# Shaping a nanobody against a bacterial ribonuclease P protein

The starting design is a 122-residue nanobody that sits against a largely helical, basic face of the protein component of bacterial ribonuclease P.

Target: MLPRSHRLNKKQDIEKVFRFGRSVYVGNLGLRLAPNKLPVSRFTVVVSLKVSKKAVERNRLKRRLREILRQEIMPAVKNGIDGLILTQKPLLELSFDELKQQTITLFKKARLI

Starting nanobody: QVQLQESGGGLVQAGGSLRLSCAASGTIDSNSTTGWYRQAPGKERELVAGITRGGITEYADSVKGRFTISRDNAKNTVYLQMNSLKPEDTAVYYCAVLNFRYGGDIELDEYWGQGTQVTVSS

A model of the two together, with the target as the first chain:
């Protein structure tokens, strides 16, 4: 679970990033990001019905990605960025370690770590 | 479903101008945003300019003051006026319509055009 100050959770803030942010992809994992005016970076994980119609599966993927963000990304991430973590159905089949490595690769590709 | 048709690309000398058009067919959500993105060889696709249905605009820093995005809602068309073109503006330019819905889970829809080449010679 991300600390409260690092959660991108307001509708208008999420919408701004989606509409005007730039995107980086590694396989079935994406990051859409835009500058914010805060001393910290904030993230939200998006797992839509297109990924799975089963809430249990969507919540598991969200939990796994949030834990990876907390453990591997937040300690090193560039500040001042709002980001959406974008997901596709094949991510449901990855092990935790595979998902972790793709997430790290994604953030390096985005030049945020 | 939304279908996008880009036009207006081409070859132009540095300092010249081009006007890109993105004509949309189908029903466009009132909360949608239309944007122009570009991708140069060996680089990632990046936002150039975006415009909401209500006319709110945003520009990449590299194009501010040179490019102007506008829309004609009656024609479902978005334009990108590109002035003072530089060789680094050379890229494939893509039009996109992005729909956002916020509820229980977040729903994101993206529609992309096929792209139009812009080449700026020195």
């Amino acid at each position: 679970m991300l600390p409260r100050s690092h959660r991108l959770n307001k509708k208008q803030d999420i919408e701004k990033v989606f509409r005007f942010g730039r995107s980086v992809y590694v396989g079935n994992l994406g990051l859409r990001l835009a500058p914010n005016k805060l001393p910290v970076s904030r993230f939200t994980v998006v797992v839509s019905l297109k990924v799975s119609k089963k809430a249990v599966e969507r919540n598991r993927l969200k939990r796994r990605l949030r834990e990876i963000l907390r453990q591997e990304i937040m300690p090193a991430v560039k500040n001042g960025i709002d980001g959406l973590i974008l997901t596709q159905k094949p991510l449901l089949e990855l092990s935790f370690d595979e998902l972790k490595q793709q997430t790290i690769t994604l953030f390096k590709k985005a030049r945020l770590i | 479903q939304v279908q996008l048709q880009e036009s207006g690309g081409g070859l132009v000398q540095a300092g010249g101008s081009l006007r890109l058009s993105c004509a949309a067919s189908g029903t466009i959500d009132s909360n949608s945003t239309t944007g122009w993105y570009r991708q140069a060889p060996g680089k990632e696709r990046e936002l150039v300019a975006g415009i909401t249905r209500g006319g709110i605009t945003e520009y990449a820093d590299s194009v501010k003051g040179r490019f102007t995005i506008s829309r004609d809602n009656a024609k479902n068309t978005v334009y990108l006026q590109m002035n003072s073109l530089k060789p680094e503006d050379t890229a494939v330019y893509y039009c996109a319509v992005l729909n956002f819905r916020y509820g229980g889970d977040i729903e994101l829809d993206e529609y992309w055009g096929q792209g139009t080449q812009v080449t700026v010679s020195s």

Numbering is sequential along each chain, not by an antibody scheme. The binder's CDR3 makes most of the contacts: Leu98, Phe100 and Leu108 gather around target Phe18, while Asp105, Asp109 and Glu110 form salt bridges with target Lys62, Lys50 and Arg32, respectively. All structures and effects on binding here are computed, not measured.

Each round alters the working design, the best so far.

## Round 1: E107Q, L108F, E110I

What happens when CDR3 gives up two acids and enlarges a leucine?

Prediction: Affinity is much lower. Glu107 originally hydrogen-bonds to the backbone of target Leu49, Leu108 touches target Phe18 and Val46, and Glu110 pairs with target Arg32. The variant has no reliable placement, and no single substitution can be blamed.

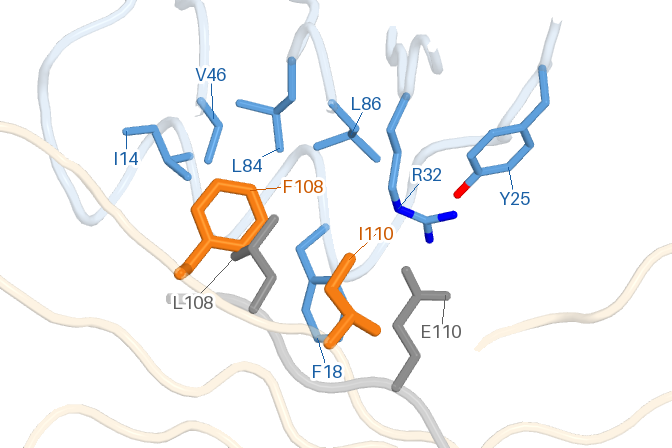
L108F and E110I near target Phe18, Arg32 and Val46, with old side chains gray, new ones orange and target residues blue. Here and below, any dashes link polar atoms that lie close in one sampled model; the text counts only contacts that most of the models share.

## Round 2: S32L, D105T, E107P

How do a CDR1 leucine and two uncharged CDR3 replacements fare?

Prediction: They are predicted to destabilize the complex severely, leaving its arrangement uncertain. Ser32 has no steady target contact to lose, but threonine cannot keep Asp105's salt bridge to target Lys62, and proline may constrain the loop beside target Leu49.

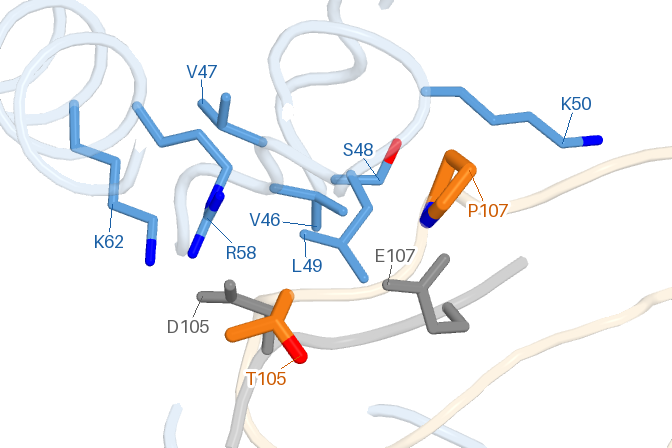
E107P and D105T near target Leu49, Arg58 and Lys62.

## Round 3: Y102R

Can arginine stand in for this CDR3 tyrosine?

Prediction: Affinity is about the same. Arg102 keeps the hydrogen bond to the backbone of target Asn9 but loses contact with target Lys11 and Ile14, suggesting that the ring is dispensable. The starting design stays.

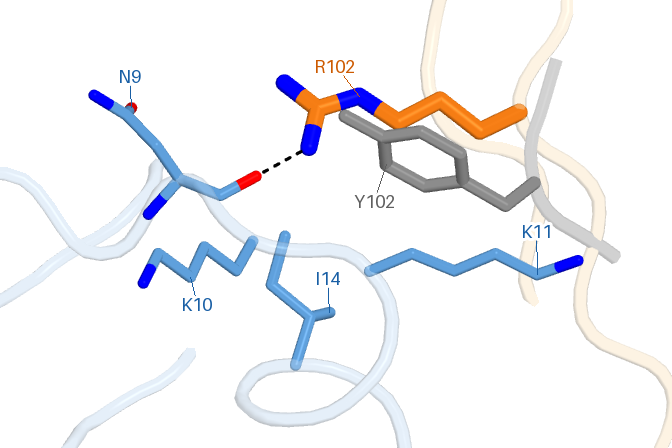
Y102R near target Asn9, Lys11 and Ile14.

## Round 4: T52I, D109S

What follows from a greasier CDR2 residue and one acid fewer in CDR3?

Prediction: Binding improves. Ile52 grazes target Arg19, where threonine has no steady contact, and framework Tyr37 gains a hydrogen bond to that arginine's backbone. Ser109 gives up the salt bridge to target Lys50, which therefore seems expendable. Credit cannot be divided, and both substitutions enter the working design.

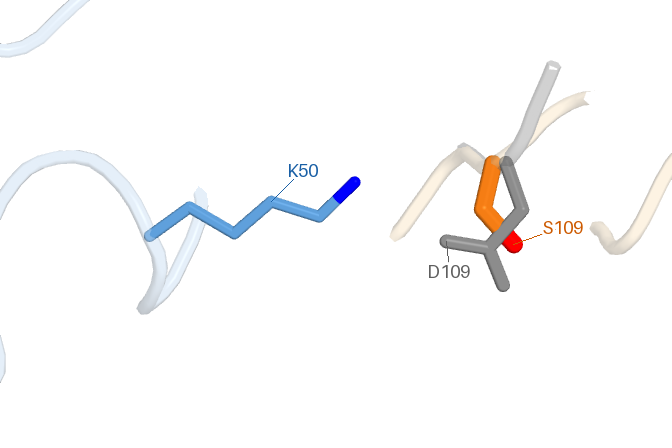
D109S beside target Lys50.

## Round 5: L98H, F100L, G104A

How does CDR3 respond to histidine, a smaller hydrophobe and an added methyl group?

Prediction: Affinity falls sharply, with no dependable docking. In the working design, Leu98 and Phe100 both lie against target Phe18, while Gly104 only brushes target Lys62. Disturbed nonpolar packing is a plausible cause, though lost loop flexibility could contribute.

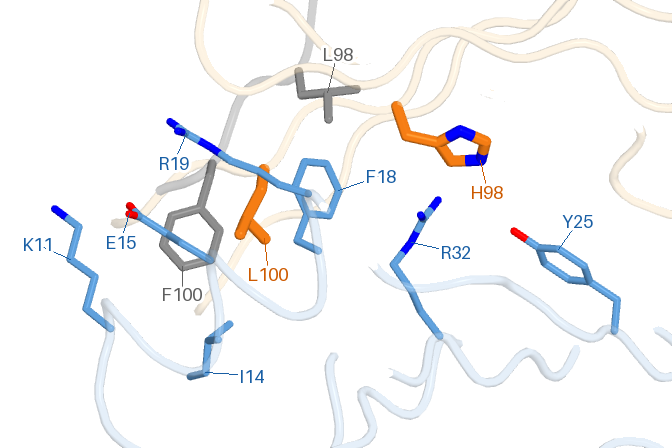
F100L and L98H near target Ile14, Glu15, Phe18 and Arg19.

## Round 6: E110T

What does threonine alone do at this CDR3 position?

Prediction: It greatly impairs binding, and no clear pose emerges. Glu110 both rests against target Phe18 and pairs with target Arg32. Threonine probably lacks the reach and charge for that double role.

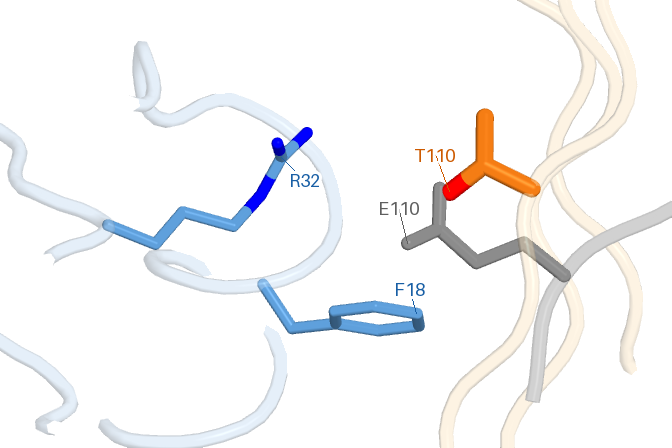
E110T near target Phe18 and Arg32.

## Round 7: F100R

What if CDR3 places an arginine near target Glu15?

Prediction: Affinity is far lower. Arg100 forms a salt bridge with Glu15 and still touches target Phe18, but loses phenylalanine's contacts with target Lys11 and Ile14. Binder Tyr102 also trades its hydrogen bond to target Asn9 for one to Glu15. The new polar contacts apparently cannot repay the lost packing.

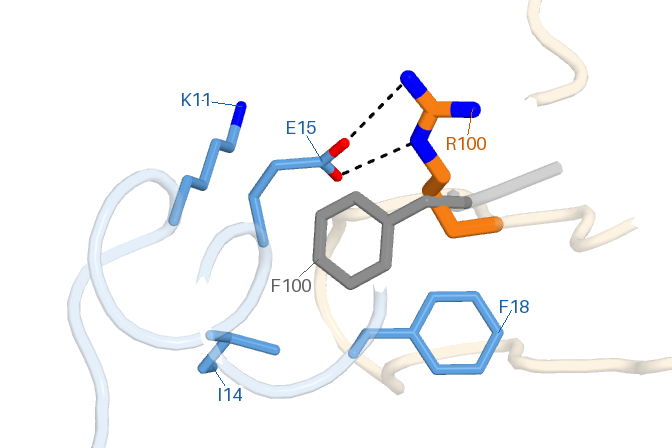
F100R among target Lys11, Ile14, Glu15 and Phe18.

## Round 8: T33W, F100K

How do tryptophan in CDR1 and lysine in CDR3 work together?

Prediction: The pair strongly destabilizes the complex, which has no trustworthy geometry. Lysine may share arginine's drawbacks at position 100. Tryptophan could crowd target Arg19, which Thr33 touches, but its own effect is unresolved.

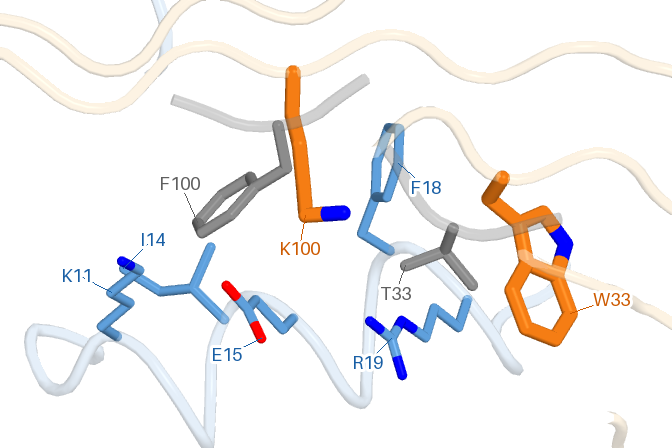
F100K and T33W near target Ile14, Glu15, Phe18 and Arg19.

## Round 9: L98D

What does an acid in CDR3 do next to target Arg19?

Prediction: Predicted affinity drops steeply, and the binder's position becomes uncertain. Leu98 lies against target Phe18 as well as Arg19. Aspartate would put a charge beside that ring, probably shedding water at a cost while offering less nonpolar surface.

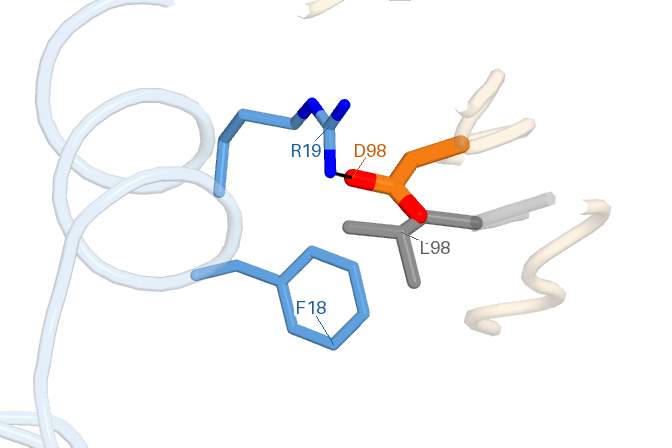
L98D beside target Phe18 and Arg19.

## Round 10: T33S

Does one methyl group in CDR1 matter?

Prediction: Removing it stabilizes the complex. The pose shifts: where threonine simply rests against target Arg19, Ser33 hydrogen-bonds to it and also engages target Glu15, partly through backbone hydrogen bonds. Binder Asp29 gains a salt bridge to target Lys11, while framework Glu44 loses one to target Arg22. The smaller side chain may let CDR1 settle closer to the helix. Ser33 joins the working design.

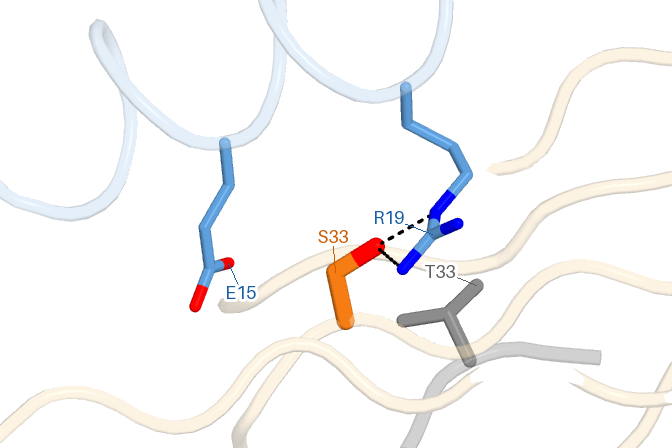
T33S beside target Glu15 and Arg19.

## Round 11: R53K, A96L

What comes of exchanging bases in CDR2 while enlarging a CDR3 alanine?

Prediction: Binding is heavily impaired, with no convincing pose. Arg53 lies along target Lys11 and Gln12 and pairs with target Glu15, while Ala96 has a backbone hydrogen bond with target Arg19. Lysine may fit less well, or leucine may crowd its neighbors.

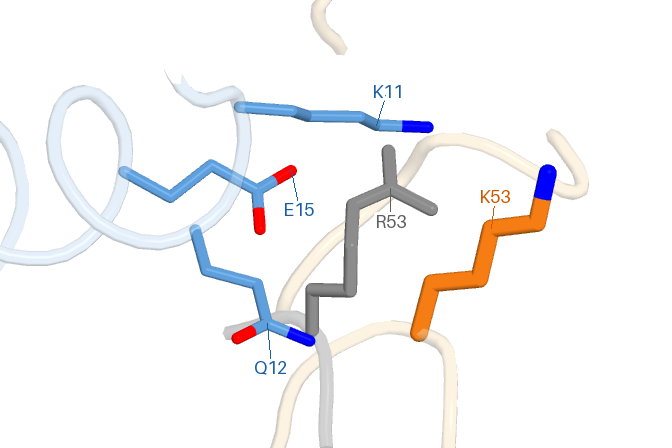
R53K near target Lys11, Gln12 and Glu15.

## Round 12: E58Y, F100N, D105K

What about a CDR2 tyrosine, a polar residue at 100 and a charge reversal at 105?

Prediction: Affinity is much lower, and docking is unresolved. Glu58's contact with target Phe20 and Phe100's with target Ile14 are both at stake, and lysine replaces the acidic partner of target Lys62. Any of these could contribute.

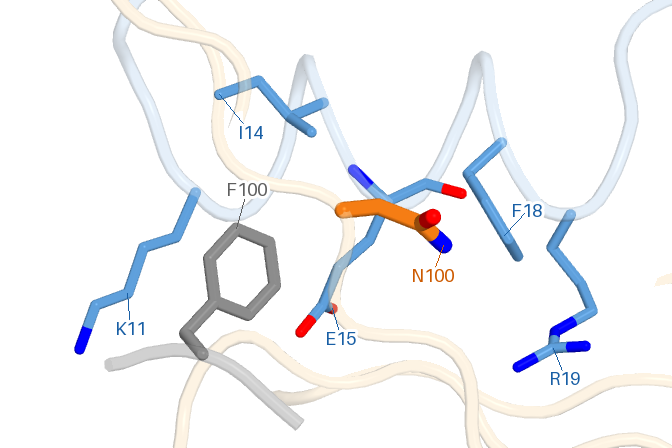
F100N, with the variant laid onto the earlier design's pose, near target Lys11, Ile14 and Glu15.

## Round 13: I52V, V97Q, L108I

How do two aliphatic swaps and a CDR3 glutamine combine?

Prediction: Affinity is higher. Val52 keeps target Glu15, Lys16 and Phe20 but loses Arg19. Gln97, like valine, only skims target Arg19, and Ile108 retains leucine's contacts with target Ile14 and Val46. Binder Asp105 loses its bridge to target Lys62. These contacts do not explain the gain. All three substitutions carry forward.

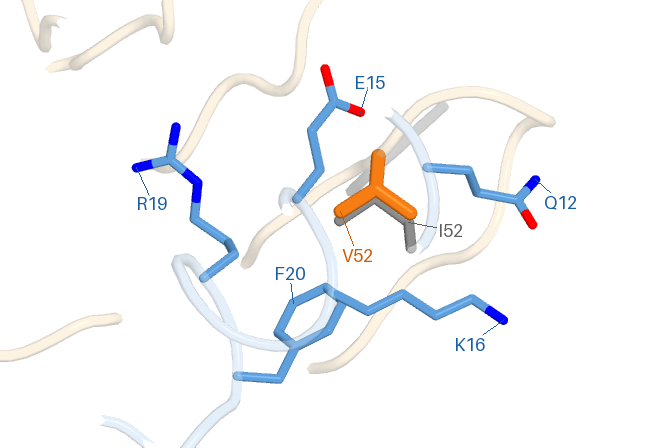
I52V near target Glu15, Lys16, Arg19 and Phe20.

## Round 14: E110W

What does a large ring do in CDR3 beside target Phe18?

Prediction: It destabilizes the complex markedly. By now Glu110 pairs with target Arg19 while still resting on Phe18. Trp110 hardly reaches either, the pose moves, and CDR2 loses contacts with target Lys11 and Lys16. As with threonine, losing the acid probably matters.

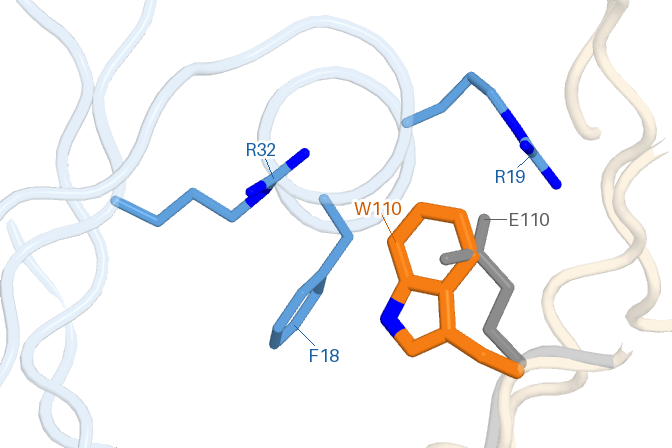
E110W, with the old binder laid onto the new pose, near target Phe18, Arg19 and Arg32.

## Round 15: V52I

What happens when isoleucine returns to CDR2 on its own?

Prediction: Affinity is essentially unchanged, although contact with target Arg19 returns. This suggests that round 13's gain owes more to V97Q, L108I or both. Val52 stays.

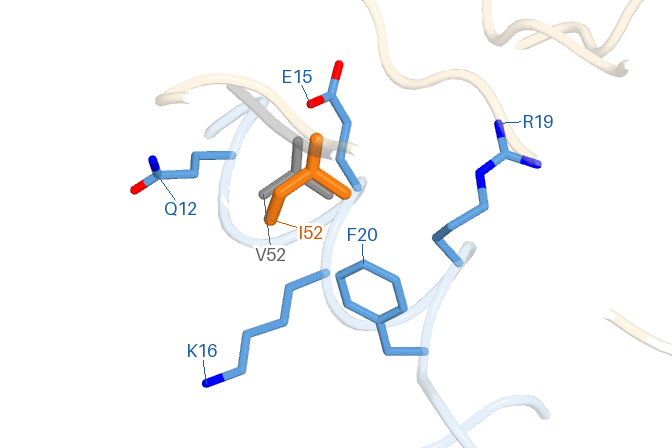
V52I near target Glu15, Lys16, Arg19 and Phe20.

## Round 16: G54S

What does a small side chain do at this CDR2 glycine?

Prediction: It is predicted to impair binding substantially. Gly54 brushes target Gln12, whereas serine makes no steady contact. Neighboring Arg53 loses its packing against target Lys11 and Gln12 and its backbone hydrogen bond with Gln12. Glycine may permit the loop shape that positions Arg53.

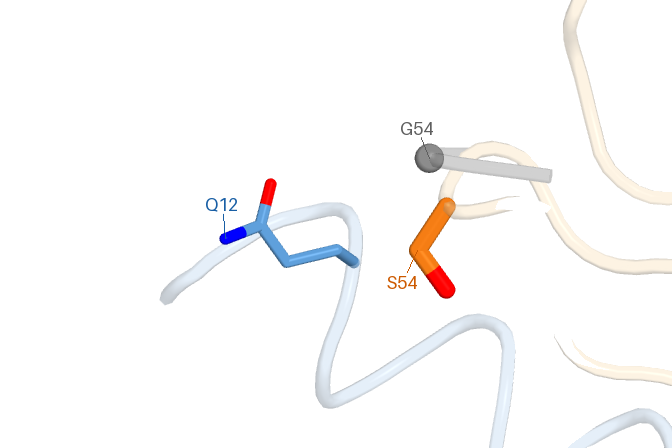
G54S near target Gln12.

## What the target asks of a binder

The best design is that of round 13, carrying T33S, T52V, V97Q, L108I and D109S. Its predicted affinity is far higher than at the start, though its modelled interface is only moderately certain.

Final nanobody: QVQLQESGGGLVQAGGSLRLSCAASGTIDSNSSTGWYRQAPGKERELVAGIVRGGITEYADSVKGRFTISRDNAKNTVYLQMNSLKPEDTAVYYCAQLNFRYGGDIEISEYWGQGTQVTVSS

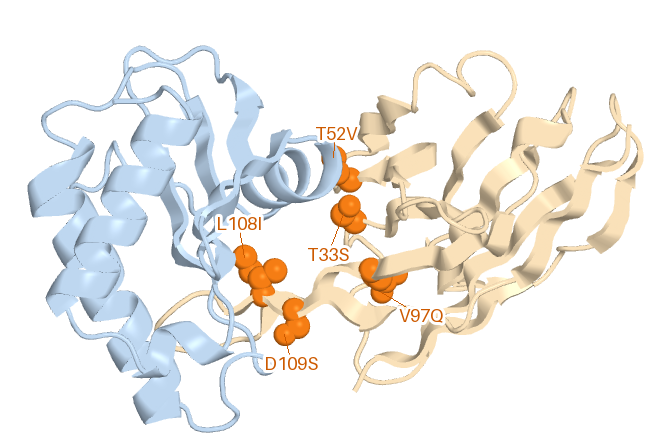
The final complex, with the target pale blue, the binder pale orange and side chains that differ from the start as orange spheres.

The predictions favor nonpolar cover for target Ile14, Phe18 and Val46, supplied by binder Leu98, Phe100 and Ile108. Around that patch, acids meet target bases: Glu110 with Arg19, Asp29 with Lys11, Asp105 with Arg66, and Glu107 with Arg58 and Lys62. Of these, only Glu110 is tested alone.

Near target Gln12, Glu15 and Arg19, they favor a small hydrogen-bonding Ser33 and a Gly54 beside Arg53. Binder position 52 accepts valine or isoleucine, and position 102 tolerates arginine in the starting design.

They argue against aspartate at binder position 98, arginine at 100, serine at 54 and removing the acid at 110. On this target, a new salt bridge appears to be a poor trade for established hydrophobic packing.